Substitutions in a nanobody against a Luteibacter DUF306 protein

The target is a DUF306 domain-containing protein from an unclassified Luteibacter, possibly a single domain of it.

Target sequence: MPPRLPGRSAGIEPWMVGYWKVSKNEDPLPPDTFGIEADGTYIMQGINCRMEVRGRAHVFDEEIFTRLILPGKGPIGFILKPDGQGNLTFTSTRTQRNAIYSKLPENPCPNGAIA

Starting nanobody, numbered sequentially along the chain: QVQLVESGGGLVQAGGSLRLSCAVSGRTPRPITVGWFRQAPGKEREFVATIDLPFDDTLYADSVKGRFTISRDTAKNMVFLQMNSLKIEDTALYYCAVLLRYSGVPLREPSEYDYWGQGTQVTVSS

A model of the two together, with the target as the first chain:
């Protein structure tokens, strides 16, 4: 029987694990790339590896819900939806603008953020 | 459909403690925010505390920070408000509420919340 309140298990599936890069972005806020680890760690990366912010991801009904604390701005979260073509999509609830993410073969910022 | 039932209210002397419970029933297939609000006679309903599930991020009104603690028990589908060092001005009808929309930021306004319990009375005497 599924729990009534959201459980603490992240629900990350193997195909979600790895790094994702924007291929179309109409919204100024979404990251250039992000990572998802099997344990539910979400890793927001900035362009040219200039930023890295760690947060959490949790899956509900094949959609990936993210949460992180942006320095100086506080908590934010996003919903990433599979498009059925191997991509993840984000649509801002504030602006209705979209971003599309395609999976990368590896972590584009293996040494973390560059000063 | 989500249903909320508060319990644990009562009469307590100033400086005392109470623990409120919010039983949450119904299916919640998405992240949710559970909030506690209160309303004293003749005043508007005001924010007390929130917890985001499954992330367990919490937020408190300044007037209760350090005295009240929001927490959950997933096995029992319960959210709790532990209220310590109670003051006469904490006297109010206390409500739990659920926000089903995934906002990503804490929301303090009662109008943002989707489902409400009927409330449990807390009365603090001198």
């Amino acid at each position: 029987m599924p729990p009534r309140l959201p459980g603490r298990s992240a629900g990350i599936e193997p195909w979600m694990v790895g790094y994702w890069k924007v291929s179309k972005n109409e919204d100024p806020l979404p990251p250039d790339t992000f990572g998802i680890e099997a344990d539910g760690t979400y890793i927001m990366q900035g362009i040219n590896c200039r930023m890295e912010v760690r947060g959490r991801a949790h899956v509900f009904d094949e959609e990936i819900f993210t949460r992180l604390i942006l320095p100086g701005k506080g908590p934010i979260g996003f919903i990433l939806k599979p498009d059925g073509q191997g991509n993840l999509t984000f649509t801002s609830t504030r602006t209705q603008r979209n971003a599309i993410y395609s999976k990368l073969p590896e972590n584009p910022c293996p040494n973390g953020a560059i000063a | 459909q989500v249903q909320l039932v508060e319990s644990g209210g009562g009469l307590v002397q100033a400086g005392g403690s109470l623990r409120l419970s919010c039983a949450v029933s119904g299916r919640t297939p998405r992240p949710i925010t559970v909030g506690w609000f209160r309303q004293a006679p003749g005043k508007e309903r005001e924010f007390v505390a929130t917890i985001d599930l499954p992330f367990d991020d919490t937020l408190y009104a300044d007037s209760v920070k350090g005295r009240f603690t929001i927490s959950r028990d997933t096995a029992k589908n319960m959210v709790f408000l532990q209220m310590n060092s109670l003051k006469i001005e904490d006297t109010a009808l206390y409500y739990c509420a659920v926000l089903l929309r995934y906002s990503g930021v804490p929301l303090r306004e009662p109008s943002e919340y989707d489902y409400w319990g009927q409330g449990t009375q807390v009365t603090v005497s001198s």

Every structure and effect on binding described here was computed rather than measured.

Given D52I+L53I in CDR2, predicted binding dropped relative to the starting design. Binder D52 had formed a salt bridge with target R67, and binder L53 had rested against target L5 and P6. Neither isoleucine made a lasting contact. Losing the negative charge probably hurt, but the two effects could not be separated, and the starting design remained the best so far.

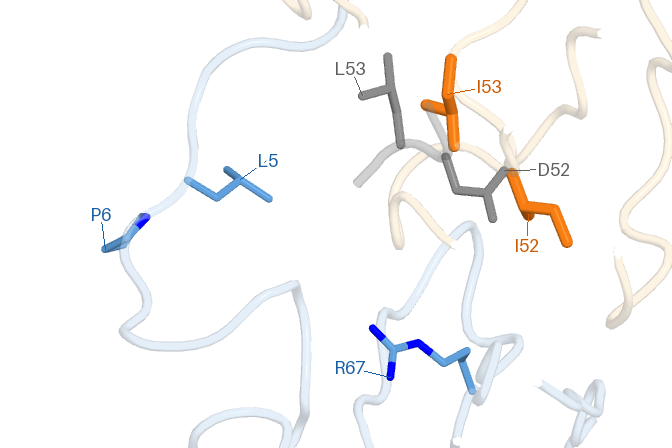
D52I+L53I near target L5, P6 and R67, with old side chains gray, new ones orange and target residues blue. Here and below, any dashes link polar atoms that lie close in one sampled model; only those that persist from model to model count as bonds in the text.

When T28F was applied in CDR1, modelled binding stayed about the same. The threonine had hydrogen-bonded to the backbone of target R4, whereas the phenylalanine lay against target R4, L5 and P6. The added packing may simply have offset the lost bond. The substitution was not kept.

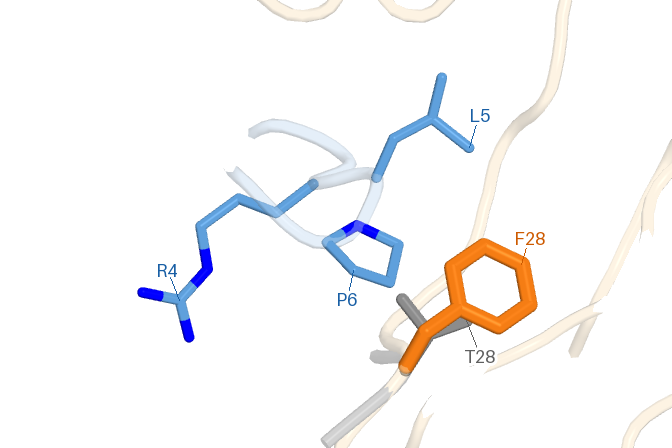
T28F beside target R4, L5 and P6.

G104K in CDR3 seemed to diminish predicted affinity. The glycine had only grazed target R67 and P75 to G77. The lysine reached target I76 and hydrogen-bonded to the backbone of target K73, but binder T28 lost its hydrogen bond and binder P31 left target F60 and F65. New contacts at one site can come with losses elsewhere, and the glycine stayed.

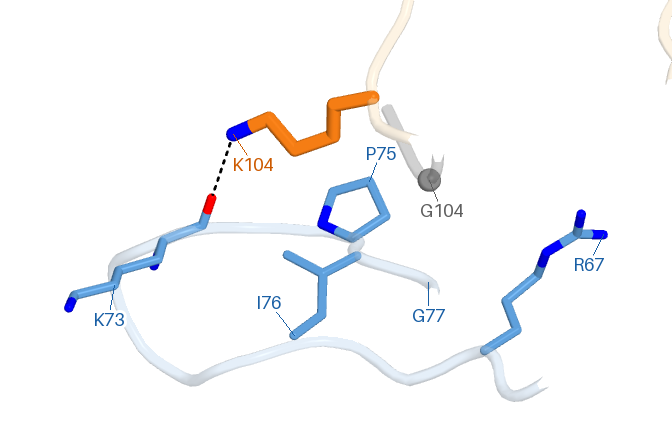
G104K with target R67, K73, P75, I76 and G77.

With P29V in CDR1, predicted binding rose. The proline had only brushed target F60, and the valine had no consistent contact, but the nanobody shifted its pose. Binder R30 gained packing against target F60 and D61 and a salt bridge to D61, while binder V24, T28 and P31 gave up contacts. Removing the rigid proline may have let the loop place its arginine better. This became the best design so far.

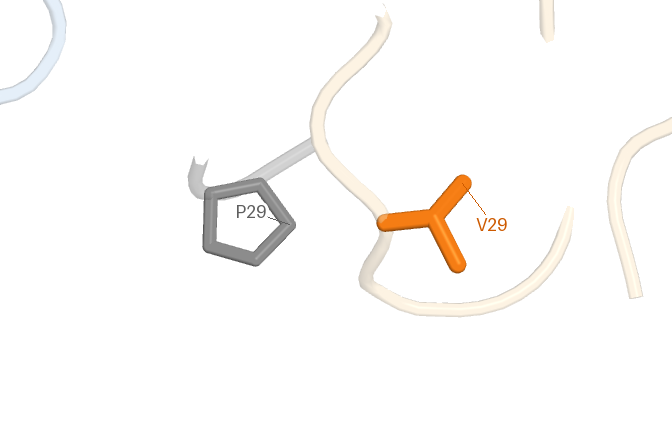
P29V, with the old binder laid onto the new pose and no target residue close enough to draw.

Once R30N was added in CDR1, binding was expected to weaken greatly. The arginine had formed salt bridges with target D61 and E63. The shorter, neutral asparagine kept only the contact with target F60, and the pose moved, pulling binder I32 off target F65 and binder L53 off F60. This acidic patch appeared to need a long, positive side chain, and R30 was retained.

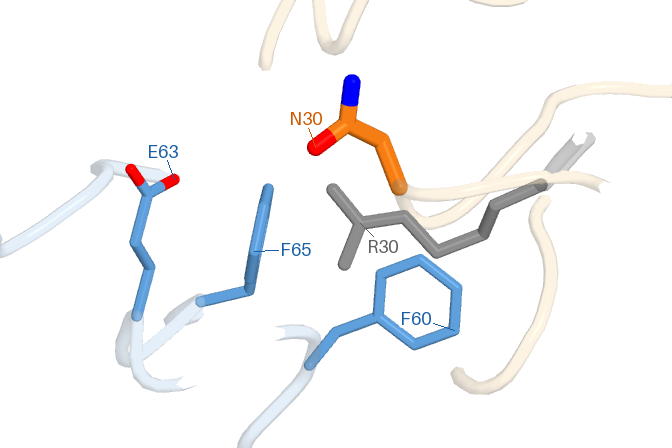
R30N near target F60, E63 and F65, with the old binder laid onto the new pose.

Y102F in CDR3 appeared to enhance modelled affinity. The tyrosine had packed against target F65, G77, F78 and I79 and hydrogen-bonded to the backbone of target T66. Phenylalanine gave up that bond but kept the packing and extended it to target T66 and R67, while the backbone of binder S103 gained a hydrogen bond to R67. Without its hydroxyl, the ring may have settled differently on this largely hydrophobic surface. The variant became the best design so far.

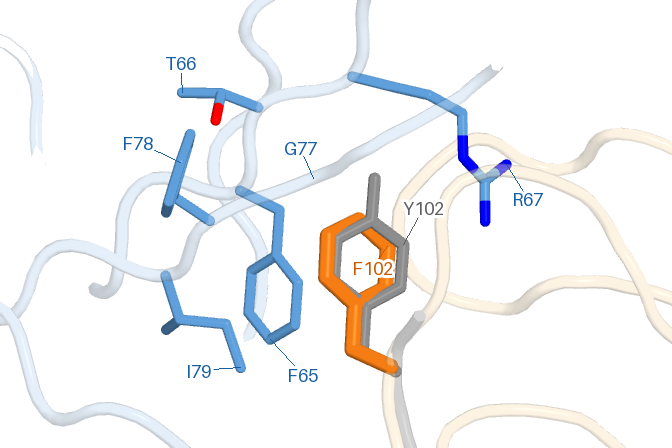
Y102F against target F65, T66, R67, G77, F78 and I79.

Predicted binding rose again given T33S+E109G, in CDR1 and CDR3 respectively. Neither position held a stable contact with the target before or after, so the contacts did not explain the gain, and neither substitution could be credited alone. Both were carried forward in the new best design so far.

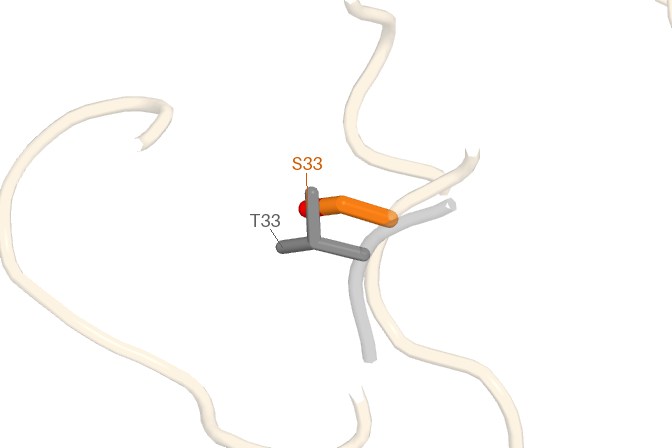
T33S, with no target residue close enough to draw.

When L53V was applied in CDR2, the modelled interaction weakened. Like the leucine, the valine leaned on target F60, and its backbone added a hydrogen bond to target R8. However, binder R30 lost its packing against target F60 and F65. A side chain that branches close to the backbone may have disturbed the fit of the neighboring loop. Leucine stayed.

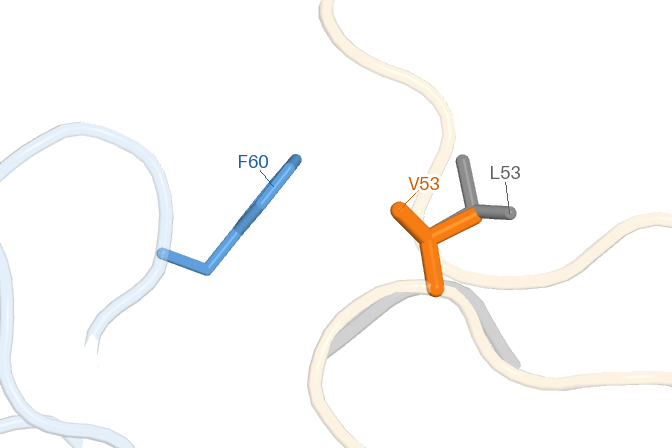
L53V beside target F60.

P54D in CDR2 seemed to diminish predicted affinity severely. The proline had sat against target F60 and F65, with its backbone hydrogen-bonded to target H58. The variant could not be placed reliably on the target, so its contacts were unknown. A charged group probably suited this aromatic surface poorly, and the loop may also have needed proline's rigidity. The variant was discarded.

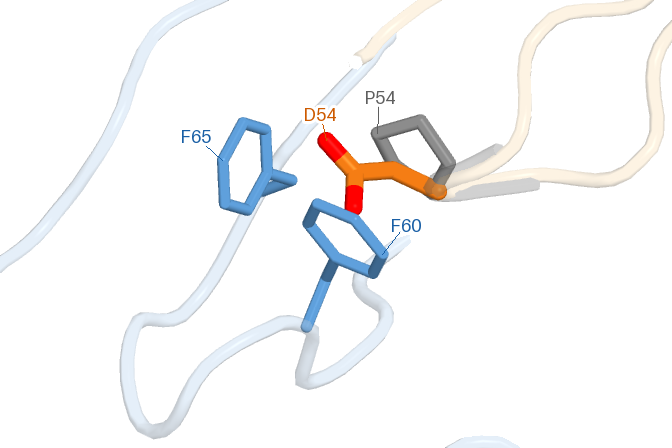
P54D near target F60 and F65, with the variant laid onto the earlier design's pose.

Given L53W+F55Y in CDR2, predicted binding fell steeply. Binder L53 had touched target F60, and binder F55 had nestled among target R56, A57, H58, F65, T66 and R67. No dependable binding pose emerged. The bulky tryptophan, the added hydroxyl or both may have crowded the site, and neither was kept.

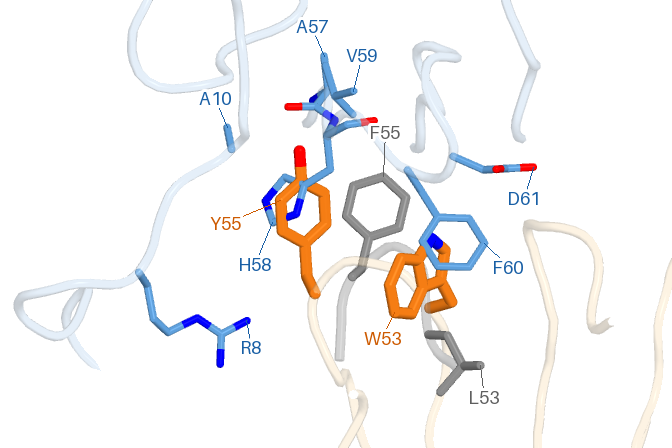
L53W+F55Y near target R8, H58, F60 and D61, with the variant laid onto the earlier design's pose.

With D52E+V105D applied in CDR2 and CDR3, binding was expected to be far weaker. The glutamate preserved the salt bridge to target R67, but the aspartate hardly reached target P75, against which the valine had packed. The pose shifted, binder R30 lost target D61, and binder L53 moved from target F60 to L5 and P6. Putting a charge in place of a hydrophobic contact was a plausible cause, though the longer glutamate could also have contributed. The best design so far was unchanged.

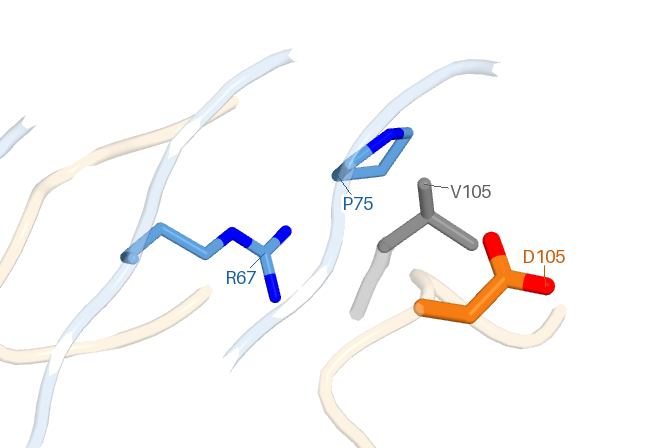
V105D with target R67 and P75, and the old binder laid onto the new pose.

F55T in CDR2 appeared to cut modelled affinity sharply, leaving no trustworthy pose. A small, polar threonine presumably could not cover the surface that the ring had spanned, from target R56 to H58 and from F65 to R67. Because this substitution came alone, it showed directly how much the prediction depended on binder F55, which was retained.

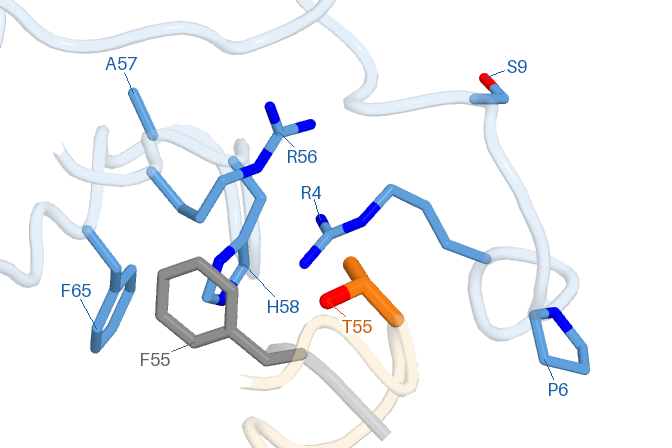
F55T with surrounding target residues, including R56, A57, H58 and F65.

Predicted binding dropped given F102Y+S103T in CDR3. The tyrosine regained its hydrogen bond to the backbone of target T66 but no longer packed against target R67. Binder residue 103 also left R67, forming a hydrogen bond between its backbone and that of target G77 instead. Releasing R67 may have been costly, although the blame could not be divided. The pair was set aside.

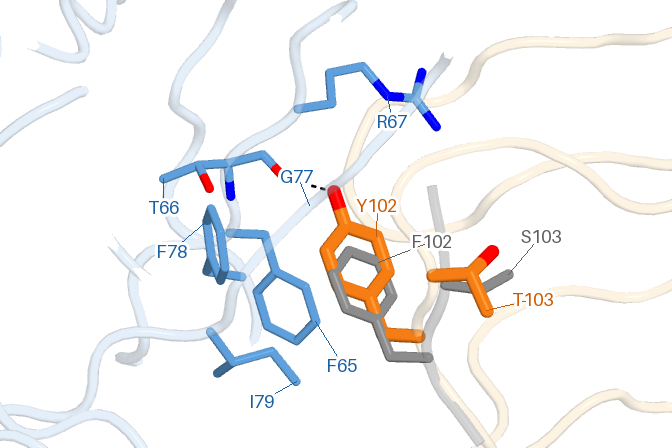
F102Y+S103T with target F65, T66, R67, G77, F78 and I79.

When P31I+F102Y was applied in CDR1 and CDR3, modelled binding remained roughly level. The isoleucine, like the proline, only skimmed target F60. The tyrosine again bonded to the backbone of target T66, while its packing against T66 and R67 disappeared, as did the bond from binder S103 to R67. Either the isoleucine compensated in a way the contacts did not show, or phenylalanine's advantage was modest in this background. Neither substitution was adopted.

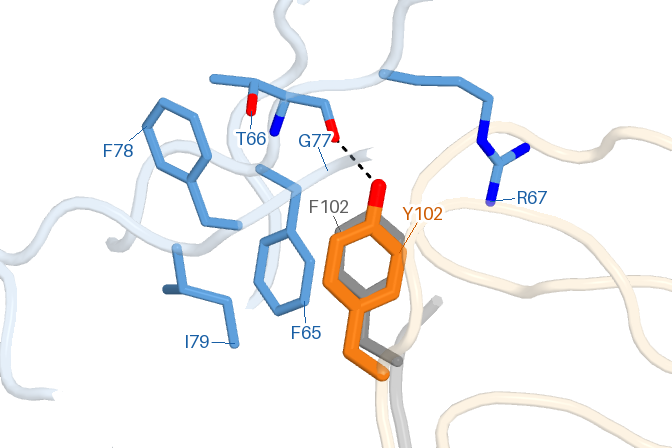
F102Y against target F65, T66, R67, G77, F78 and I79.

R30N, now tested in a design that also carried F102, S33 and G109, again seemed to diminish predicted affinity greatly. The arginine had lain against target F60, D61 and F65 and paired with the charges of D61 and E63. Asparagine scarcely met F60, and the pose shifted. The intervening gains evidently could not replace this anchor, so R30 stayed.

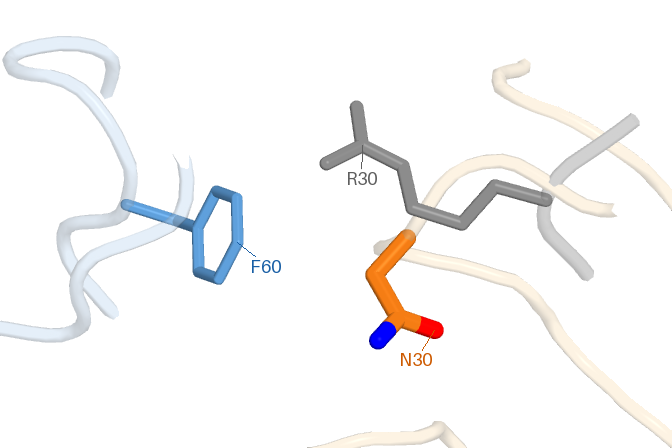
R30N near target F60, with the old binder laid onto the new pose.

Given D52H+S103E in CDR2 and CDR3, predicted binding fell a long way. Both original residues had held target R67, D52 through a salt bridge and S103 through its backbone. The histidine made only glancing contact with R67, and the glutamate with target G77. In the shifted pose, binder F102 lost target T66 and R67, and binder D57 lost its salt bridge to target R56. A new negative charge at 103 apparently did not replace the one removed at 52, and the pair was rejected.

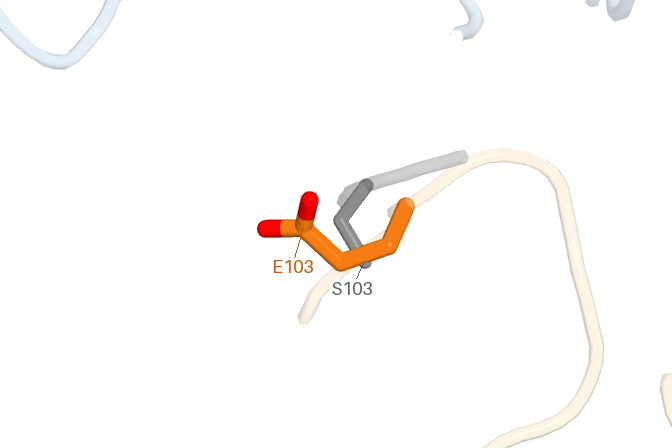
S103E, with no target residue close enough to draw.

The best design overall carried P29V+T33S+Y102F+E109G. It was predicted to bind far better than the starting nanobody, with a confidently modelled interface.

Final sequence: QVQLVESGGGLVQAGGSLRLSCAVSGRTVRPISVGWFRQAPGKEREFVATIDLPFDDTLYADSVKGRFTISRDTAKNMVFLQMNSLKIEDTALYYCAVLLRFSGVPLRGPSEYDYWGQGTQVTVSS

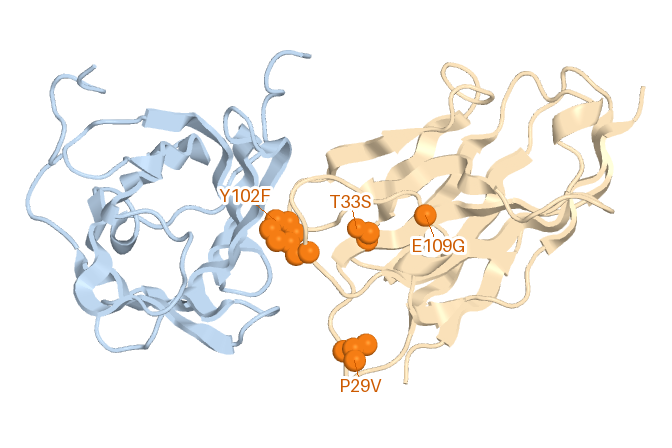
The final complex, with the target pale blue, the binder pale orange and the side chains that differ from the start as orange spheres.

The predictions favored a binder that covered the target's strands around F60 and F65 with nonpolar side chains and matched the charges nearby. Binder F55 and F102 supplied aromatic rings, both touching target F65, T66 and R67, although tyrosine at 102 was tolerated alongside P31I. Binder P54 added packing and a backbone bond to target H58, while binder I32, L53 and V105 met target F65, F60 and P75 respectively.

Around that core, the predictions favored a long, positive side chain at binder position 30, facing target D61 and E63. Acidic binder residues answered the target's arginines: D52 paired with R67, D57 with R56 and R67, and D56 with R8, though D56 and D57 were never varied. The backbones of binder S103 and G104 also held target R67.

The predictions argued against replacing binder R30 or F55 with small polar residues, placing an acid at 54, shortening L53 to valine or putting lysine at 104. Evidence for keeping D52, S103 and V105 came only from paired substitutions. The favored changes at 29, 33 and 109 made no lasting contact themselves, so loop positions beside the interface were also worth varying.